The target is a bacterial bifunctional deaminase-reductase C-terminal domain-containing protein from Kribbella.

Target sequence: MTGAVIWHMTMSLDGFIGDRDDKLDWSFAGGPSALGDEVIRTTGAFLCGGKRIEAVAENRPYGGVWTGPVFVYTRKDPATNPGPEFTYVSGDIRDVVRRGVEAAAGKNLVVTGGAVPRLALDAGLVDEIVLHIAPVLLGEGIRFYDSPGVDPTKLEVVTADGLNFRFKVLR

Starting minibinder sequence: MKKKSKEEILMMIRQGMAELIKEQGKGPLNAEEAFEIFKIVVKKVKKEEGLSDEFAEKLIKKFSNPKVLHDLWPGF

Predicted complex (target, then binder):
Amino acid sequence: MTGAVIWHMTMSLDGFIGDRDDKLDWSFAGGPSALGDEVIRTTGAFLCGGKRIEAVAENRPYGGVWTGPVFVYTRKDPATNPGPEFTYVSGDIRDVVRRGVEAAAGKNLVVTGGAVPRLALDAGLVDEIVLHIAPVLLGEGIRFYDSPGVDPTKLEVVTADGLNFRFKVLR
Amino acid sequence: MKKKSKEEILMMIRQGMAELIKEQGKGPLNAEEAFEIFKIVVKKVKKEEGLSDEFAEKLIKKFSNPKVLHDLWPGF
């Protein structure tokens, strides 16, 4: 059984996943959720962009609650790889997602960030979106979704619990 | 009884934070407030699970960085 590809993020009410200064203060406005716990428990592999791993030495997905293979979509120098659980990948997003799904071994591939999961979504590779809405208006920053000239992608609401949502991506 | 893994302890802390935030009522948290909640829950879990002072102090030091603490909130 092949698992789902899930875009998992915290987003401001007005659609931003990062402020201009890369500060995260706004994101704490909510809290951990049961929906987040479920995503963590069903994750078999993780896919992110290179900016994600520039942070700190022990910067693991989900703060270390989860461990497993992490694919980093980047052309950065392999010498910058922070450890053996990380695999730098590049090129065709379809091949990258396929590798992540295989590594997830029947569990889900979680994709985080902006640019990488957007690329996967626009290629028709994202099955679900799980969003946690922080009750804050940022007014500017890094958009969750910014794909000019692409037709709207429709979503089906699967779970709505407070400000925590699970959507099925309709193709 | 089997000793809990680091992952299991962190999940307990994450869940304890959610419970404590809910108990204290609703309001936007900032990173400093979230860290205060984290420290309270670490102390509670330390007592419940018999964690060493050293282990608890390492967690508090590690998660004093908001970018690291943020990852206990699912998503990014």
């Amino acid at each position: 059984m092949t698992g789902a590809v899930i875009w998992h993020m915290t987003m401001s009410l007005d659609g931003f996943i990062g402020d201009r200064d890369d500060k995260l203060d706004w994101s704490f406005a909510g809290g951990p959720s049961a929906l987040g716990d479920e995503v963590i428990r069903t994750t078999g592999a993780f896919l992110c962009g290179g900016k994600r791993i520039e942070a700190v030495a022990e910067n693991r997905p989900y703060g270390g609650v989860w461990t497993g293979p992490v694919f980093v979509y980047t052309r950065k120098d392999p010498a910058t790889n922070p450890g053996p659980e990380f695999t730098y990948v590049s090129g065709d997003i379809r091949d990258v997602v396929r590798r992540g799904v295989e590594a997830a071994a029947g569990k889900n591939l979680v994709v985080t960030g902006g640019a990488v999961p957007r690329l996967a979504l626009d290629a028709g590779l994202v099955d679900e979106i799980v969003l946690h809405i922080a009750p804050v208006l940022l007014g500017e920053g890094i958009r969750f979704y910014d794909s000019p000239g692409v037709d709207p992608t429709k979503l089906e609401v699967v779970t709505a619990d407070g400000l925590n949502f699970r959507f099925k991506v309709l193709r | 009884m089997k000793k809990k893994s680091k992952e299991e302890i962190l999940m307990m802390i994450r869940q304890g934070m959610a419970e404590l935030i809910k108990e204290q009522g609703k309001g936007p948290l900032n990173a400093e407030e979230a860290f205060e909640i984290f420290k309270i829950v670490v102390k509670k879990v330390k007592k419940e699970e018999g964690l060493s002072d050293e282990f608890a102090e390492k967690l508090i030091k590690k998660f004093s960085n908001p970018k690291v603490l943020h990852d206990l909130w699912p998503g990014f």

However plausible they seem, the structures and binding effects described here are computed, not measured.

The first design makes the swap L29S in a binder loop, where the leucine rests against target F28 and shares a backbone hydrogen bond with target A29. Predicted binding is about the same, so the starting sequence remains the reference, the design on which new swaps are made and judged. Serine keeps neither contact, while binder P28 shifts from target A29 to F28, which may compensate.

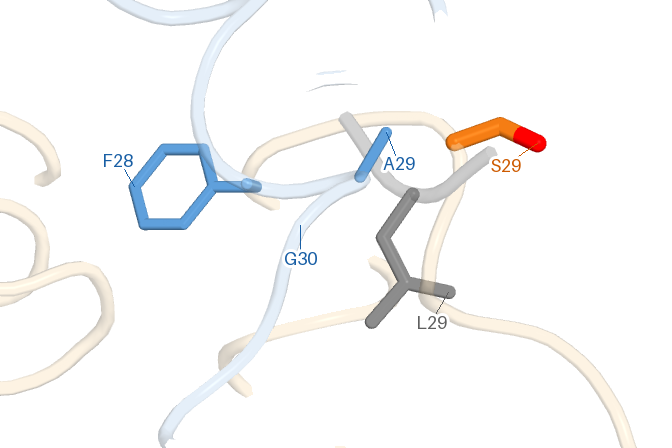
L29S beside target F28, A29 and G30, with the old side chain in gray, the new one in orange and target residues in blue. Only one of the repeated predictions is pictured each time, with dashes for its possible hydrogen bonds; the text goes by what most predictions agree on, which may be fewer bonds.

F76N replaces the binder's C-terminal phenylalanine, which lies against target F46, R52 and T112. The swap is predicted to be neutral and is not kept. Asparagine touches target M9 and forms a backbone hydrogen bond to target R52, suggesting that a polar contact can stand in for aromatic packing here.

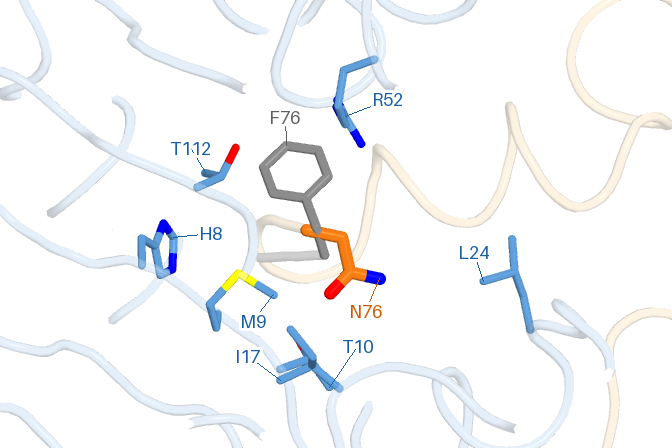
F76N among target M9, R52 and T112.

The next design combines L29F, D71S and G75N. Binder L29 contacts target F28 and A29; D71, in helix 4, forms a salt bridge with target R52; and loop residue G75 grazes target H8, T10 and Y62. The calculation shows no clear preference, and the reference stands. S71 gives up the salt bridge but hydrogen-bonds to the backbone of target G63, N75 meets target T10, and F29 makes little contact. Gains and losses may cancel.

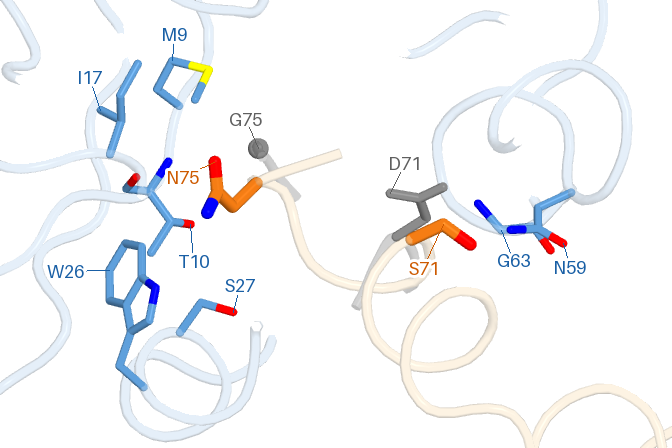
G75N and D71S, with target T10, S27 and G63.

L69E puts a carboxylate in helix 4, in place of a leucine that leans on target F28. Predicted binding is weaker. The glutamate leaves F28 and only brushes target N59, and binder W73 loses its contacts with target G31 and P32. A charged group is probably a poor substitute for hydrocarbon beside the aromatic ring.

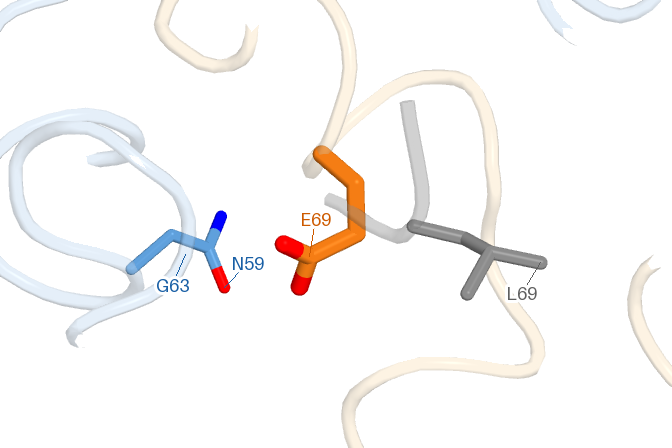
L69E near target N59 and G63, with the old binder superimposed on the new pose.

P74N alters the loop after helix 4, where the proline sits against target Y62. The result is a predicted gain, and this design becomes the reference. N74 contacts target T10 and hydrogen-bonds to the backbone of target S27, although binder E7 loses its hydrogen bond to target T67. Unlike proline, asparagine can donate hydrogen bonds and leaves the backbone flexible; either property could help the loop settle.

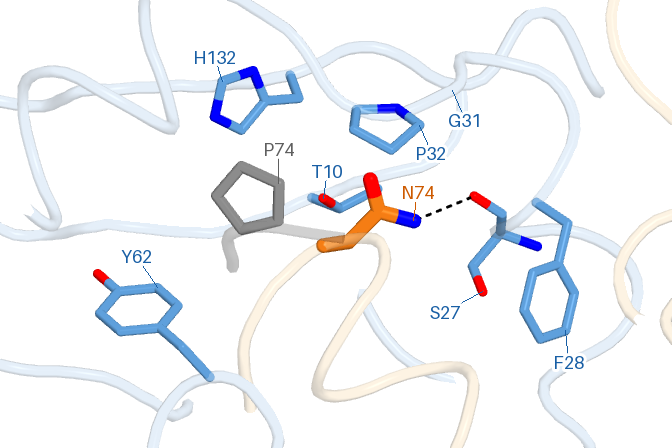
P74N with target T10, S27 and Y62.

With N74 in place, F76Y adds a hydroxyl to the terminal ring, whose steady partner is now target T112. Predicted binding hardly changes, and phenylalanine is retained. Tyrosine reaches target H8, M9 and F46 as well as T112, so a wider set of neighbors need not bring a computed advantage.

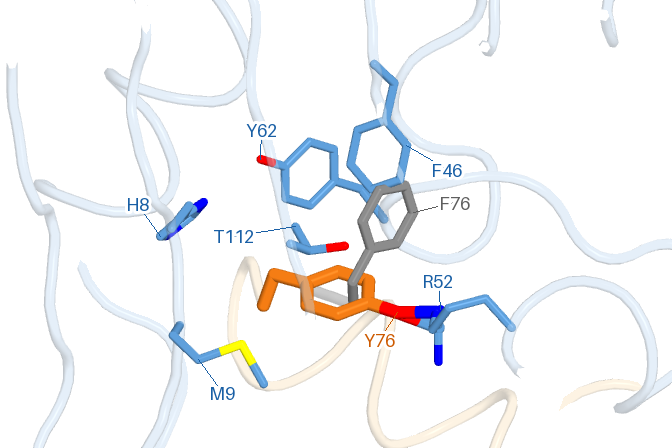
F76Y among target H8, M9, F46 and T112, with the old binder superimposed on the new pose.

L69Y, H70N and L72M change helix 4 together. Binder L69 touches target F28; H70 touches target L24 and F28 and hydrogen-bonds to S27; and L72 skims target Y62, G63 and V65. The combination is disfavored by the calculation. Y69 and N70 preserve their predecessors' contacts and M72 settles against target V65, so the contacts do not explain the loss, and no single swap can be blamed.

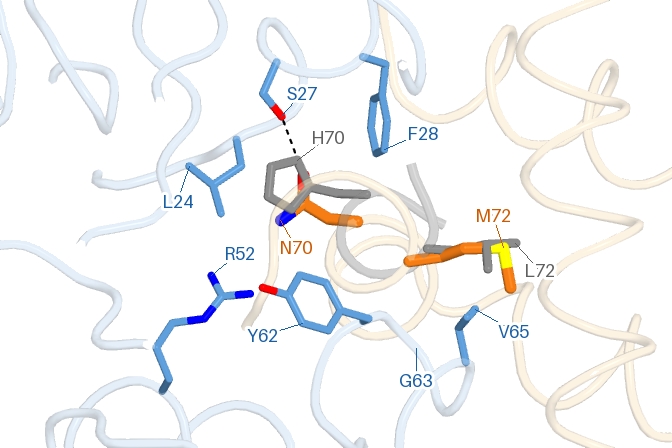
H70N and L72M, with target L24, S27, F28 and V65.

Another design joins L10F, F63Y and F76L. L10, in helix 1, lies against target G64 and V65; F63, in helix 3, lightly touches target G63; and F76 meets target T112. There is a predicted loss. F10 keeps the same partners, Y63 hydrogen-bonds to the backbone of target G63, and L76 contacts target H8, M9 and Y62. The extra bulk at binder position 10 or 63 may fit poorly, but the contacts show no clear cause.

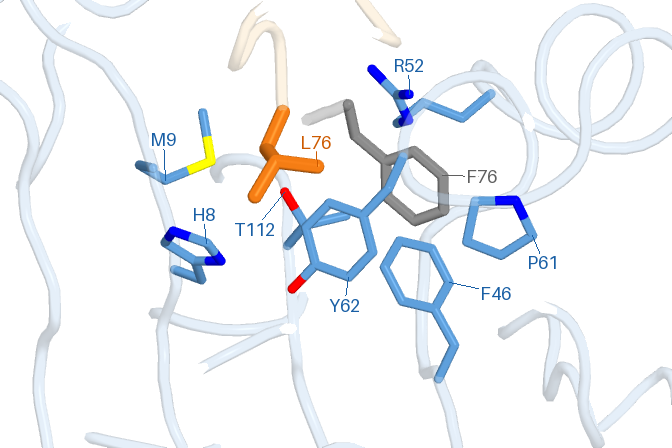
F76L with target H8, M9, Y62 and T112.

L29I moves the branch point of a side chain that, in the present reference, only grazes target D25. The predicted effect is neutral, and leucine stays. Isoleucine makes the same marginal contact, consistent with a position that contributes little.

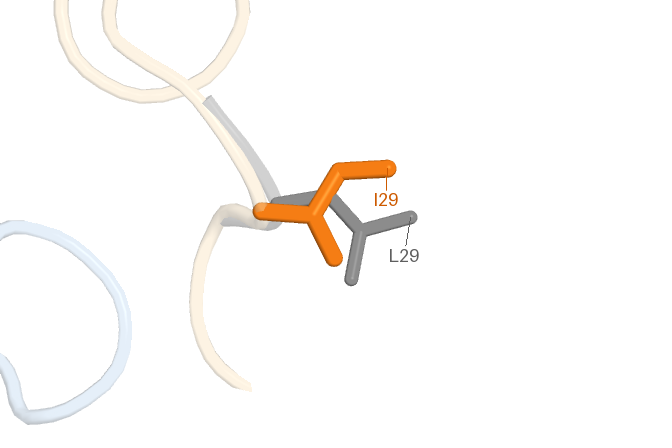
L29I, with no target residue near enough to be drawn.

K62N, L69G and F76Q replace binder residues that touch target N59, F28 and T112, respectively. Together they are predicted to be deleterious. N62 hydrogen-bonds to target N59 and Q76 meets target M9, but G69 scarcely reaches F28, and binder N30 and A31 lose their contacts with target D25. Removing the leucine is a plausible cause, since glycine offers no side chain and tends to destabilize helices, though this design does not isolate it.

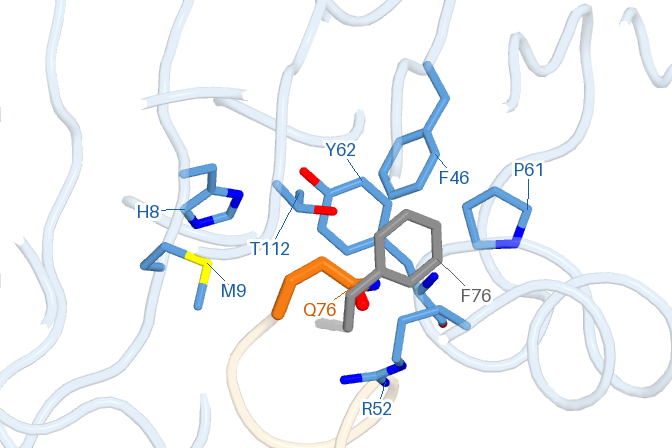
F76Q near target M9, F46 and T112.

E7K and A18G, both in helix 1, come with F76L. Binder E7 lies against target V65 and T67, A18 against target P32, and F76 against target T112. Predicted binding is essentially unchanged, and none is adopted. K7 keeps both partners and hydrogen-bonds to T67, G18 largely lets go of P32, and L76 touches target H8, M9 and T10. Tolerance of F76L here suggests that the earlier loss with this swap owed more to L10F or F63Y.

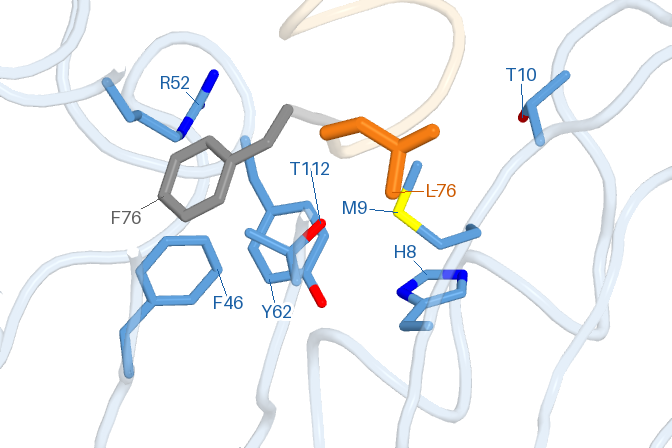
F76L with target H8, M9, T10 and T112.

L69V, on its own, shortens the side chain resting on target F28. The calculation disfavors it. Valine still touches the ring, and binder K67 even gains a salt bridge with target D22. The contacts alone do not account for the outcome, but a shorter, β-branched residue may cover the ring less well and suit the helix less than leucine does.

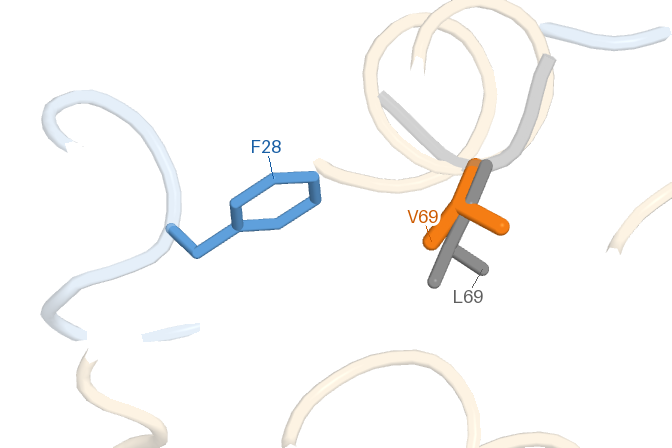
L69V beside target F28.

F76I exchanges the terminal ring next to target T112 for a branched aliphatic group. Predicted binding stays level, leaving the reference as it is. Isoleucine contacts target M9 instead. As asparagine and tyrosine are also tolerated, the end of the chain appears able to find several comparable resting places.

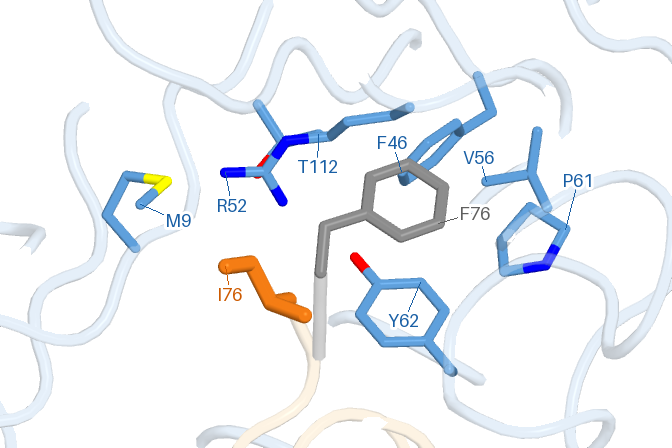
F76I among target M9, F46 and T112.

V68A, L69F and H70K alter consecutive residues of helix 4. V68 touches target N59, L69 touches target F28, and H70 contacts target L24 and F28 while hydrogen-bonding to S27. Predicted binding is stronger, and all three swaps join N74 in the new reference. A68 retains little contact with N59, F69 lies against F28, and K70 runs along L24, S27 and F28 without the hydrogen bond. Pairing of the aromatic rings and packing by the lysine's methylene groups are plausible contributors, but the credit belongs to the set.

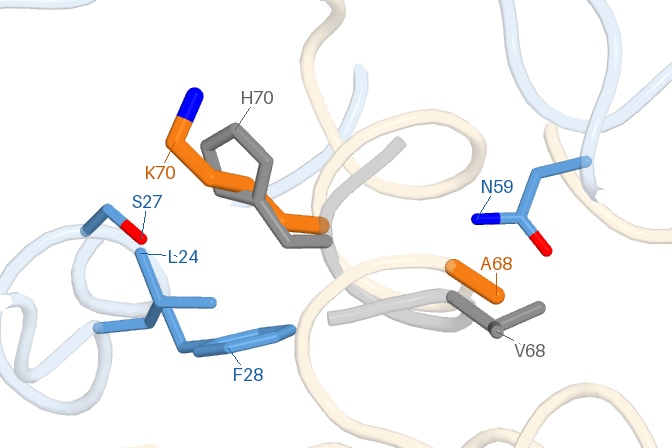
H70K and V68A, with target L24, S27, F28 and N59.

A18K, A34G and F63I are spread over the binder's first three helices, where the old residues touch target P32, F28 and G63, respectively. The predicted loss is large. K18 gains a salt bridge with target D37, but G34 has no lasting contact, I63 hardly reaches G63, and binder M11 comes away from target D37 and I40. The new charge pair apparently cannot offset packing lost at several sites.

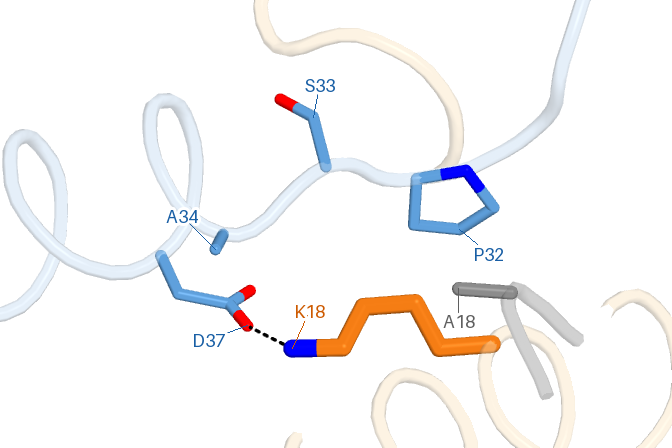
A18K with target P32, S33 and D37.

G27S adds a side chain to a binder loop residue in faint contact with target G30. It is predicted to be neutral and is not carried forward. Serine touches G30 and hydrogen-bonds to its backbone, a bond that may do little more than replace one to water.

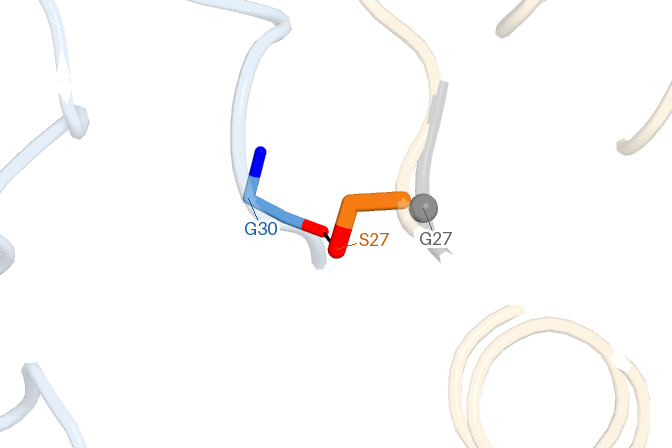
G27S beside target G30.

F69I replaces the binder ring that lies against target F28. Predicted binding is weaker. Isoleucine still touches F28, while binder N74 loses a backbone hydrogen bond to target T10. As with valine, β-branching may be a poor fit here, and hydrophobicity alone seems insufficient.

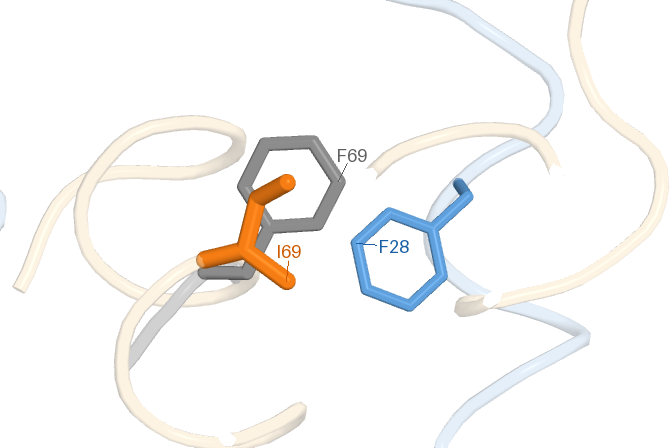
F69I beside target F28.

A34V enlarges the helix 2 residue whose methyl group meets target F28. The swap is strongly disfavored by the calculation. Valine keeps the same partner, so the contacts offer no direct explanation. Given the large predicted loss in the design containing A34G, a reasonable inference is that the site has room for a methyl group and little more.

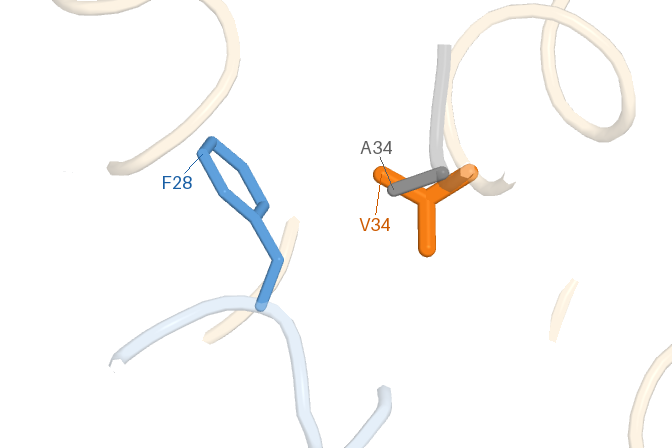
A34V beside target F28.

The best design overall carries V68A, L69F, H70K and P74N. Its predicted binding is much stronger than that of the starting design, and its interface is modelled with confidence.

Final sequence: MKKKSKEEILMMIRQGMAELIKEQGKGPLNAEEAFEIFKIVVKKVKKEEGLSDEFAEKLIKKFSNPKAFKDLWNGF

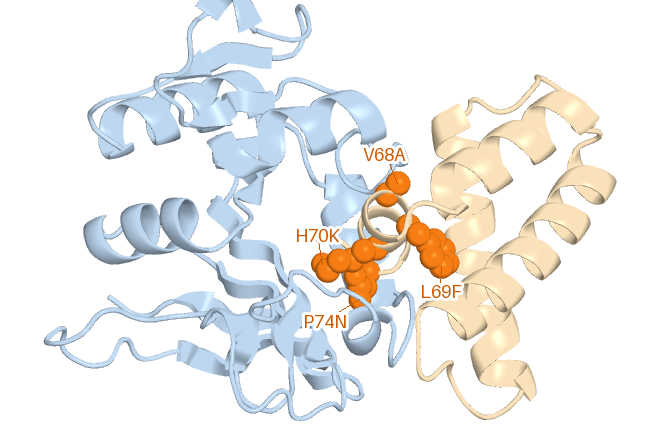
The whole final complex, with the target in pale blue, the binder in pale orange and side chains that differ from the start as orange spheres.

The predictions favor, above all, a close fit around target F28, supplied by binder A31, A34, F69, K70 and W73. They favor alanine at position 34 and phenylalanine at 69, the latter accompanied by A68 and K70. At position 74 they prefer asparagine, which hydrogen-bonds to target S27 and T10, over proline. Helix 1 provides a second patch, with binder L10 and M11 against target V65 and R14 paired with target D37, while binder K67 and D71 form salt bridges with target D22 and R52. None of these five binder residues is tested alone.

Binder positions 29 and 76 accept both polar and nonpolar side chains with little predicted effect. The calculation argues against valine at 34 and against glutamate or β-branched residues at 69. Glycine at either position, tyrosine at 69 and replacements of F63 also call for caution, though they appear only in combination with other swaps.